Scientist: A single tyrosine sits among the leucines and polar side chains of this helical site on a Bacillota spore coat protein. The target is: MNLSTKEVNYLKDHLSWELAAAKKCYNHGQQCQDQKLSQLLDDIGRMHQENFVDILNYVNQKAKEV

The starting antibody Fv, numbered sequentially along each chain, is: VH: QVQLQESGPGLVKPSETLSLTCTVSGGSISSSRYWWGWIRQPPGKGLEWIGSILGSEFTIYNPSLKSRVTISVDTSKNQFSLKMNSMTAADTAVYYCARFDGSDIDGWPWLLLQYVQYWGQGTLVTVSS VL: QSALTQPPSVSGAPGQRVAISCTGSSANIGGGNFVHWYQQLPRTAPKLLIYGNDQRASGVPDRFSGSQSGTSASLVITGLQPEDEADYFCQSWDDSLDALVFGTGTKVTVL

This is the structural model for those sequences.
């Protein structure tokens, strides 16, 4: 089952957002003096990285099926 | 261990398209583990990042060049390529292909485009009539 | 203007200490983006020297060290040797330009 052009564009946009969010969480987490906030940002950033990888893998799998 | 080798024409006419290929040995470009990309250096000047690709499908480009640049992957040949349209004399430079790394001790944030771990030897591209 | 500015040149005698500054802004180094450093010997490709502000790449002598403070970073070479004569570039990410950026470069001359 093929993805529409709109669906492909949505996924590419989402990938960009997850990458940016992961970067910001990591960068801000490294700057925090509050250790609990730093750990929270690190946890959130890792979740964004996992989301990015999951979406990217799905996109790559669909490209091979076409 | 990982080696990168640029190939392509050394001379390009103004307004034409540059096409360069980077052949990778000692590692796979389709692993989605590393960013692969291109950096250029005008003679006697500094370095400019052109763009990078993660795996075979996800690209990011320097916004100053994005409108005329395409980076793509040929997994069957373990190669990635740069295509740059509308070349001018200002684009005369040594072009390097590169593997970027983002890994930390814990494997986070490996996803982030951070630094260049491996550089190709570079290829001079001159834009001249 | 360049996002990361370095002095055009620094010099020192063998055995001396030299420092290379990399001056950025809140859009790059000051936003928490890491600084990395490369050495470029004459007519060769750059080589990674320091990553993550202060981590030496494999095989890099401990007389090279990096640091970051505020919106700036510094590369220090102690015990300067003739083979350290090269161009040195800092590199980071710039949030405003949405790009990976390199410093203007510094030529180190060994007297």
């Amino acid at each position: 089952m093929n993805l529409s052009t709109k669906e492909v564009n949505y996924l590419k946009d989402h990938l960009s957002w997850e990458l940016a969010a992961a970067k910001k969480c990591y960068n801000h987490g490294q700057q925090c003096q509050d250790q609990k906030l730093s750990q929270l940002l690190d946890d959130i950033g890792r979740m964004h990285q996992e989301n990015f990888v999951d979406i990217l893998n799905y996109v790559n799998q669909k490209a091979k099926e076409v | 261990q990982v080696q990168l080798q640029e190939s392509g024409p050394g001379l390009v006419k103004p307004s034409e398209t540059l096409s360069l290929t980077c052949t990778v040995s000692g590692g796979s470009i389709s692993s989605s583990r590393y960013w692969w990309g291109w950096i250029r250096q005008p003679p006697g000047k500094g370095l400019e990042w052109i763009g990078s690709i993660l795996g075979s499908e996800f690209t990011i480009y320097n916004p100053s060049l994005k409108s005329r640049v395409t980076i793509s992957v040929d997994t069957s040949k373990n190669q990635f390529s740069l295509k740059m349209n509308s070349m001018t004399a200002a684009d005369t430079a040594v072009y390097y292909c590169a593997r970027f790394d983002g890994s930390d001790i814990d494997g986070w944030p490996w996803l982030l485009l951070q630094y260049v771990q491996y550089w190709g030897q570079g290829t001079l591209v001159t834009v001249s009539s | 203007q360049s996002a990361l500015t370095q002095p055009p040149s620094v010099s020192g005698a063998p055995g001396q200490r030299v420092a290379i500054s990399c001056t950025g802004s809140s859009a790059n180094i000051g936003g928490g983006n890491f600084v990395h450093w490369y050495q470029q010997l004459p007519r060769t490709a750059p080589k990674l020297l320091i990553y993550g502000n202060d981590q030496r790449a494999s095989g890099v002598p401990d007389r090279f060290s990096g640091s970051q403070s505020g919106t700036s970073a510094s590369l220090v070479i102690t015990g300067l040797q003739p083979e350290d004569e090269a161009d040195y570039f800092c590199q980071s990410w710039d949030d405003s330009l949405d790009a990976l950026v390199f410093g203007t470069g510094t030529k180190v001359t060994v007297l």

Colleague: That tyrosine is Y26. Every structure and binding effect here comes from computation, not measurement.

Scientist: What follows from heavy-chain F58D/G107P with light-chain W93E?

Colleague: Decline, predicted to be large. Heavy-chain F58 originally covers target L15, S16, L19 and F52, heavy-chain G107 grazes Q49, and light-chain W93 rests on K23. The variant has no reliable pose. Charge probably suits F58's greasy patch poorly, but no swap is isolated.

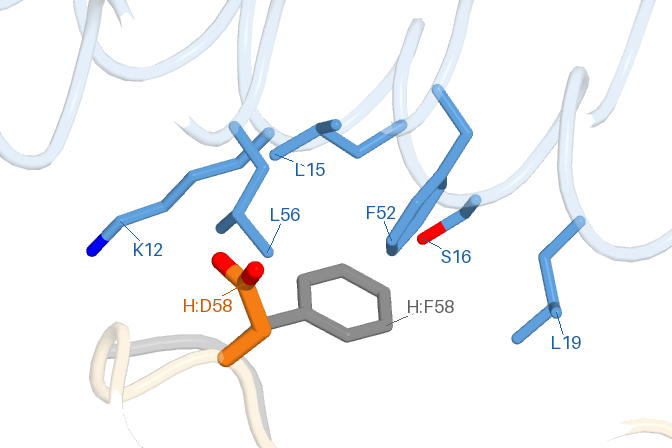
Heavy-chain F58D laid onto the earlier pose near target L15, L19 and F52, with the old side chain gray, the new orange and the target blue. Dashes in these pictures mark polar contacts in a single prediction; some don't hold up in repeat predictions, and the text doesn't count them.

Scientist: Gain, loss or no change from heavy-chain E57V with light-chain G31A/N33D?

Colleague: A predicted gain, making this the running best. Heavy-chain V57 packs against target V59, where glutamate only brushed N60 and A63. Light-chain D33 turns a faint contact into a salt bridge with K23, while A31 loses glycine's backbone hydrogen bond to Q31. The new packing and charge pairing may share the credit.

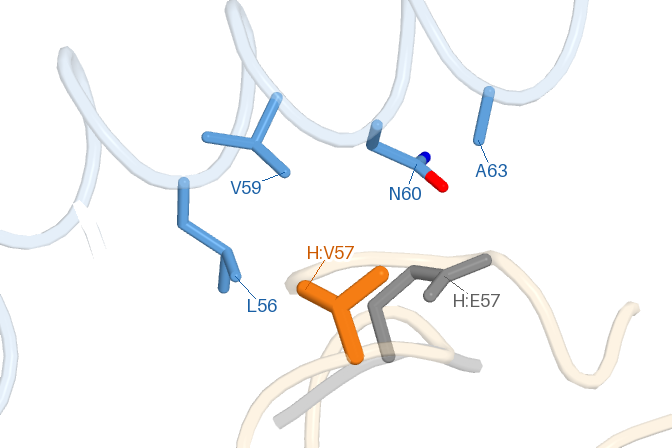
Heavy-chain E57V beside target L56, V59, N60 and A63.

Scientist: What does heavy-chain L112N do to binding?

Colleague: It weakens predicted binding. Leucine lies against target A22, K23 and Y26, whereas asparagine holds no lasting contact, and light-chain D33's salt bridge also goes. This spot seems to need nonpolar packing.

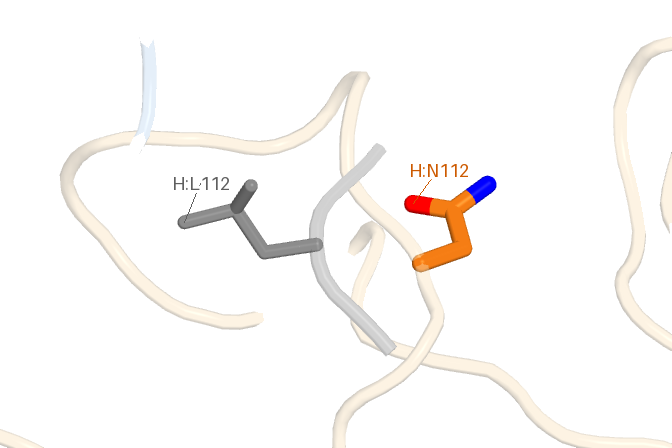
Heavy-chain L112N, with the old binder laid onto the new pose and no target residue close enough to draw.

Scientist: Would heavy-chain L54V/V57E/W110T disrupt binding?

Colleague: Yes, severely, in the prediction. E57 gains a salt bridge to target K12 but gives up V59. The shorter V54 keeps L56 and loses F52, and T110 lacks tryptophan's packing on Q49 and V53. The lost packing probably outweighs the new charge pair.

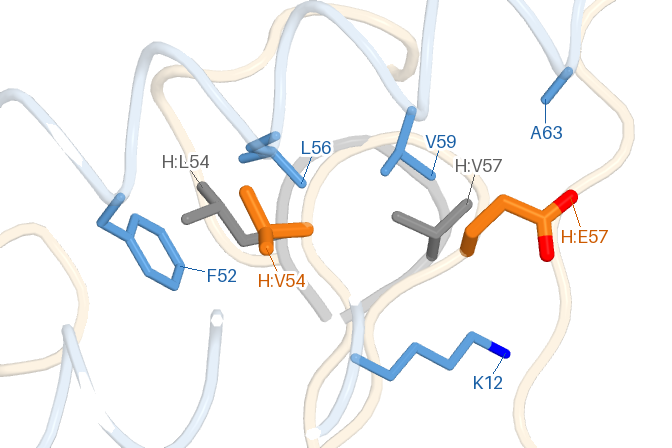
Heavy-chain V57E/L54V near target K12, F52, L56 and V59.

Scientist: Would heavy-chain L54I bind any differently from the running best?

Colleague: Yes, more strongly by prediction, so it carries forward. Both side chains touch target F52 and L56, so the contacts don't explain it. Isoleucine's branching may simply fit better.

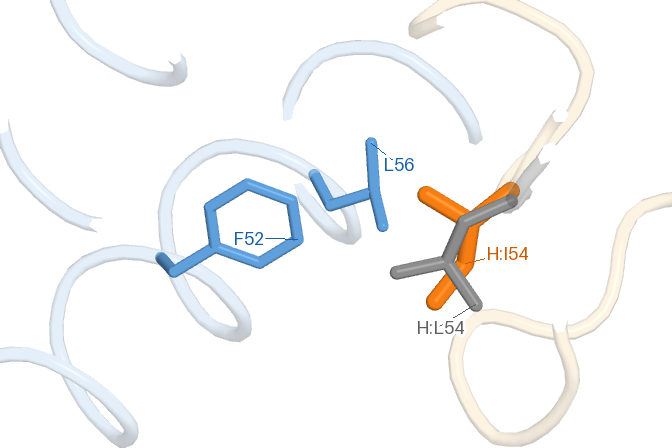
Heavy-chain L54I against target F52 and L56.

Scientist: A verdict on heavy-chain S32D/F58S/L112R?

Colleague: Decline, a steep predicted one, with no dependable pose. S32 had touched target L56 and hydrogen-bonded to N57 and N60. Both F58 and L112 trade nonpolar packing for polar or charged groups, so several causes are plausible.

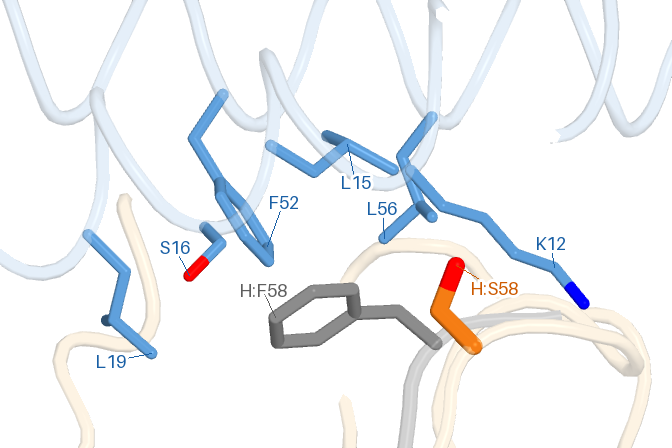
Heavy-chain F58S laid onto the earlier pose near target L15, L19 and F52.

Scientist: Is heavy-chain S32H/F58N with light-chain G32P a gain, a loss or neither?

Colleague: A large predicted loss, again without a settled pose. Heavy-chain F58's ring and S32's hydroxyl are gone, and proline might distort the light-chain backbone that hydrogen-bonds to target Y26.

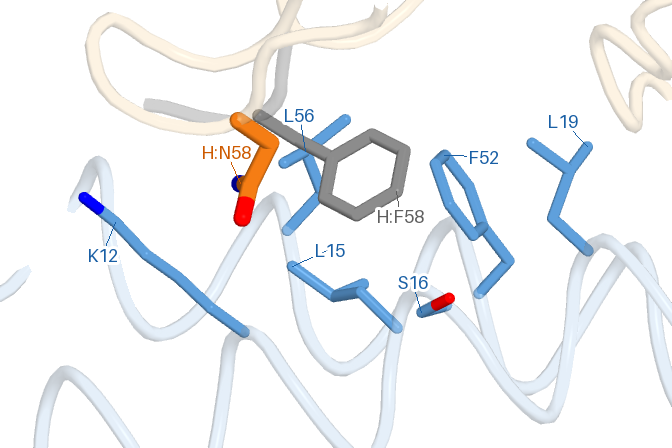
Heavy-chain F58N laid onto the earlier pose near target L15, L19 and F52.

Scientist: How does heavy-chain D106E/L111I/L112F affect binding?

Colleague: It is predicted to weaken it. E106 loses the backbone hydrogen bond to target R46. I111 keeps Q49 but leaves L19 and F52, while F112 shifts from Y26 toward L19 and A22, retaining K23. Shape apparently matters in CDR-H3 even when the chemistry is similar.

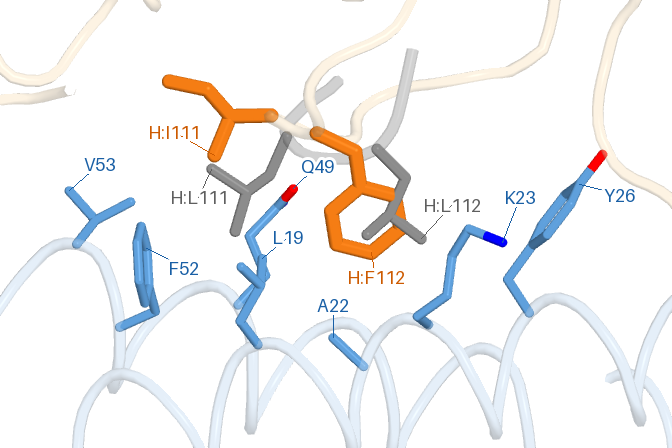
Heavy-chain L111I/L112F among target L19, K23, Y26, Q49 and F52.

Scientist: Would heavy-chain S30D with light-chain D33L/F34L disrupt binding?

Colleague: No, predicted binding looks undisturbed, and the running best stays. Heavy-chain D30 still hydrogen-bonds to target N60 and adds a salt bridge to K64. The light-chain swaps give up the K23 bridge and most of their contact with Y26, so the effects may cancel.

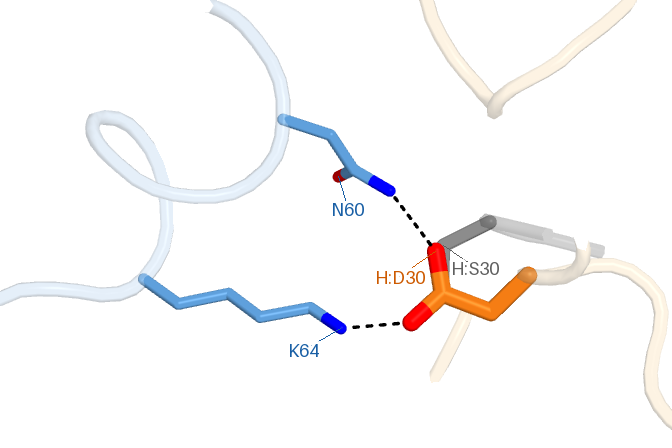
Heavy-chain S30D beside target N60 and K64.

Scientist: Would heavy-chain F58P bind any differently?

Colleague: Yes, far more weakly in the model, with no trustworthy pose. This step isolates position 58. Proline cannot cover target L15, L19 and F52 as phenylalanine does, though it may also bend the loop.

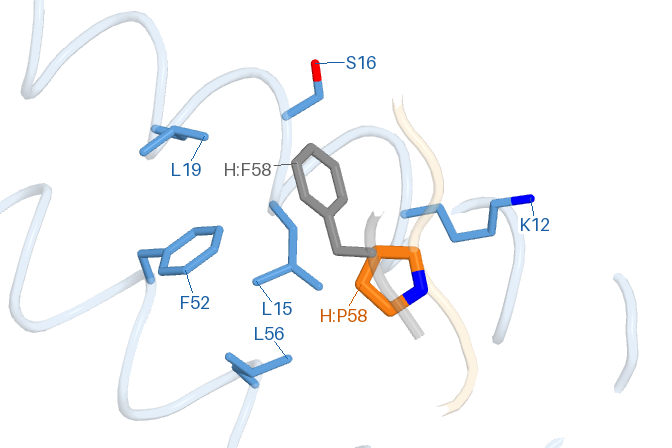
Heavy-chain F58P near target L15, S16, L19 and F52.

Scientist: Your verdict on heavy-chain G55F?

Colleague: Decline, as predicted against the running best. Glycine only skims target L56 and N60. Phenylalanine packs against L56, but heavy-chain S30 loses its bond to N60, and S32 loses L56 and N57. The ring probably crowds out CDR-H1.

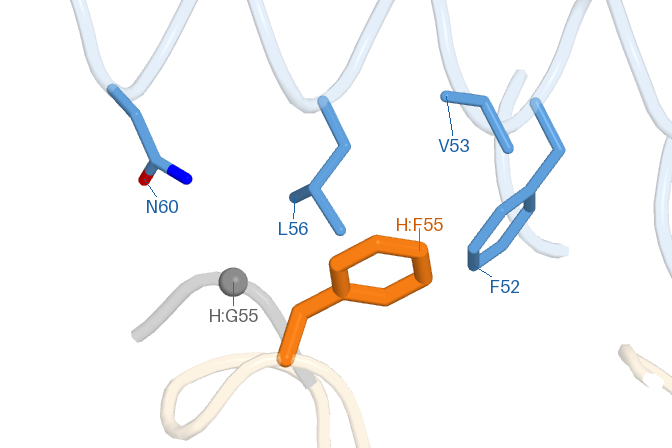
Heavy-chain G55F near target F52, V53, L56 and N60.

Scientist: Gain, loss or no change from heavy-chain I54K/I60L/L112V?

Colleague: A heavy predicted loss. K54 still touches target F52 and L56, and L60 gains packing on L19, but V112 keeps only K23, losing Y26. CDR-H3 backbone bonds to R46 and Q49 also vanish. Shortening position 112 and placing charge beside nonpolar residues could both hurt.

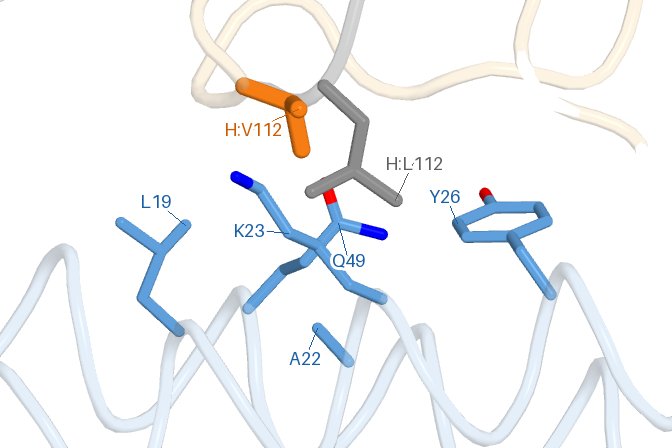
Heavy-chain L112V near target A22, K23 and Y26.

Scientist: What do heavy-chain G55W/L111I and light-chain D33S do?

Colleague: They sharply weaken predicted binding. Heavy-chain W55 reaches target V53 and L56, but CDR-H1 loses contacts as it does with phenylalanine there. Heavy-chain I111 keeps its packing yet drops the backbone bond to Q49. Light-chain S33 forfeits the K23 bridge, and a new one from light-chain D95 to K24 apparently cannot compensate.

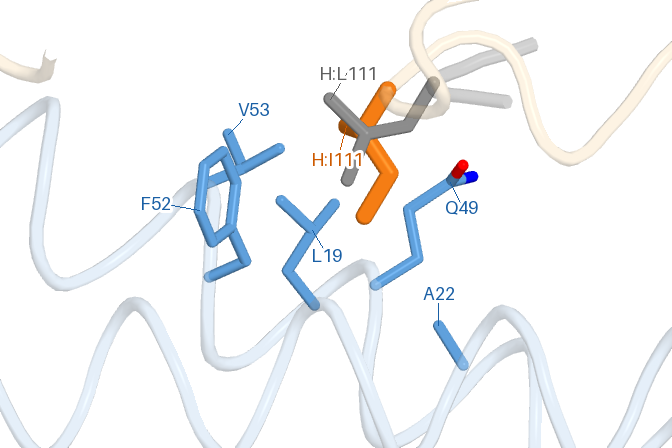
Heavy-chain L111I near target L19, Q49 and F52.

Scientist: Would heavy-chain S32T with light-chain F34Y/W93Y disrupt binding?

Colleague: No, it enhances predicted binding and becomes the running best. Heavy-chain T32 keeps the hydrogen bond to target N57 and extends its packing from L56 to N57 and N60. The bond to N60 that serine made goes, but heavy-chain G55's backbone gains one. Light-chain Y93 still rests on K23, and Y34 loosens from Y26 as heavy-chain L113 gains contact there. Threonine's extra methyl may help, though it isn't tested alone.

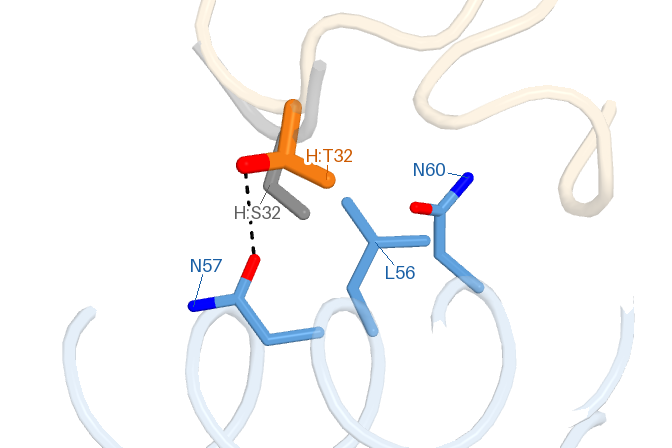
Heavy-chain S32T beside target L56, N57 and N60.

Scientist: Would heavy-chain F58V/L112Y with light-chain G32M bind any differently?

Colleague: Yes, much more weakly by prediction. Heavy-chain V58 retains target L15 and F52 but loses S16 and L19, and heavy-chain Y112 trades A22 and Y26 for L19. Light-chain M32 adds Q30, while CDR-H3 loses backbone bonds to R46 and Q49. Nonpolar character alone seems insufficient without the fit.

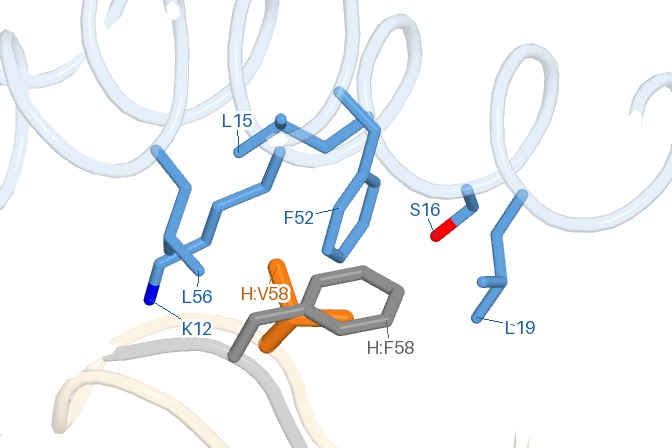
Heavy-chain F58V near target L15, S16, L19 and F52.

Scientist: Heavy-chain T32S/I54L with light-chain A31G?

Colleague: Decline, computed to be large. All three restore starting residues. Heavy-chain S32 packs only against target L56, heavy-chain L54 keeps the same partners, and light-chain position 31 moves its backbone bond from N27 to Q31. Such modest changes hardly explain the size of the drop.

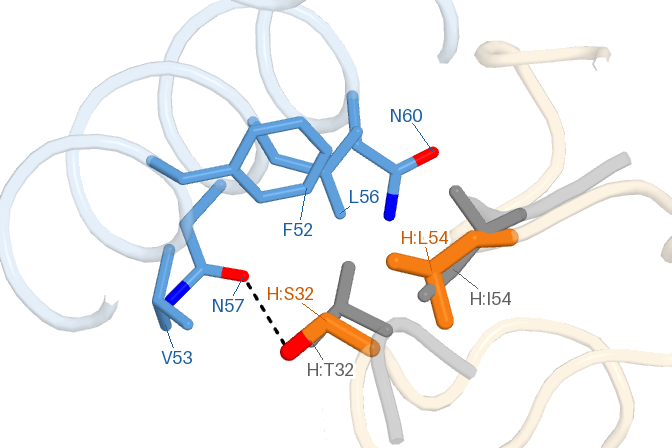
Heavy-chain T32S/I54L near target F52, L56, N57 and N60.

Scientist: Gain, loss or no change from heavy-chain D106S/L112P with light-chain G30K?

Colleague: A large predicted loss. Heavy-chain S106 loses target R46, heavy-chain P112 loses A22, K23 and Y26, and light-chain K30 makes only glancing contact. Heavy-chain P109 and L113 also leave Y26, suggesting that CDR-H3 is displaced.

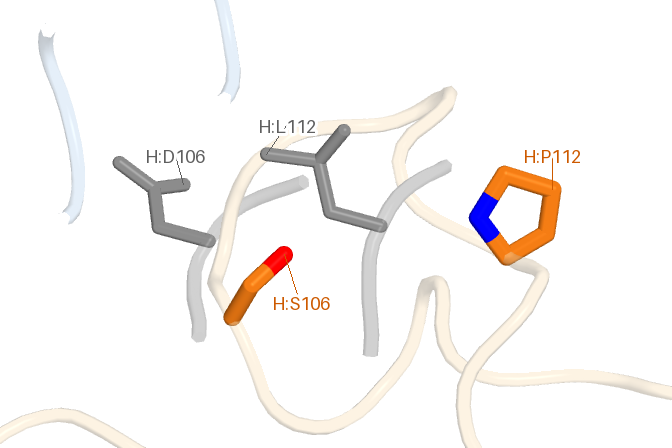
Heavy-chain L112P/D106S, with the old binder laid onto the new pose and no target residue close enough to draw.

Scientist: Which design comes out best overall?

Colleague: The one with heavy-chain S32T/L54I/E57V and light-chain G31A/N33D/F34Y/W93Y. It is predicted to bind far better than the start, with a confidently modelled interface. Its sequence is: VH: QVQLQESGPGLVKPSETLSLTCTVSGGSISSTRYWWGWIRQPPGKGLEWIGSIIGSVFTIYNPSLKSRVTISVDTSKNQFSLKMNSMTAADTAVYYCARFDGSDIDGWPWLLLQYVQYWGQGTLVTVSS VL: QSALTQPPSVSGAPGQRVAISCTGSSANIGAGDYVHWYQQLPRTAPKLLIYGNDQRASGVPDRFSGSQSGTSASLVITGLQPEDEADYFCQSYDDSLDALVFGTGTKVTVL

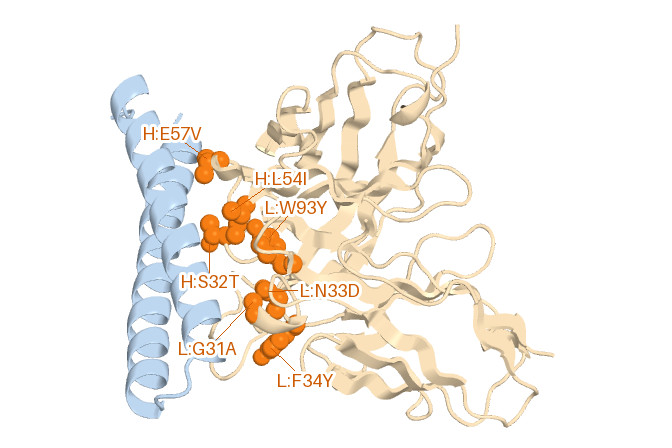
The final complex, with the target pale blue, the binder pale orange and side chains that differ from the start as orange spheres.

Scientist: So what does this target want from a binder?

Colleague: The predictions favor closely fitted nonpolar side chains. On the heavy chain, that means phenylalanine at 58 over target L15, L19 and F52, isoleucine at 54 against F52 and L56, and leucine at 112 against A22, K23 and Y26. Heavy-chain W108, W110 and L111 pack around Q49, supported by CDR-H3 backbone hydrogen bonds to Q49 and R46.

Supported only in combinations are heavy-chain threonine at 32 by target N57, heavy-chain valine at 57 by V59, and light-chain aspartate at 33 facing K23. The predictions argue against bulk at heavy-chain 55, polar or proline replacements at heavy-chain 58 and 112, and sacrificing core packing for a peripheral salt bridge.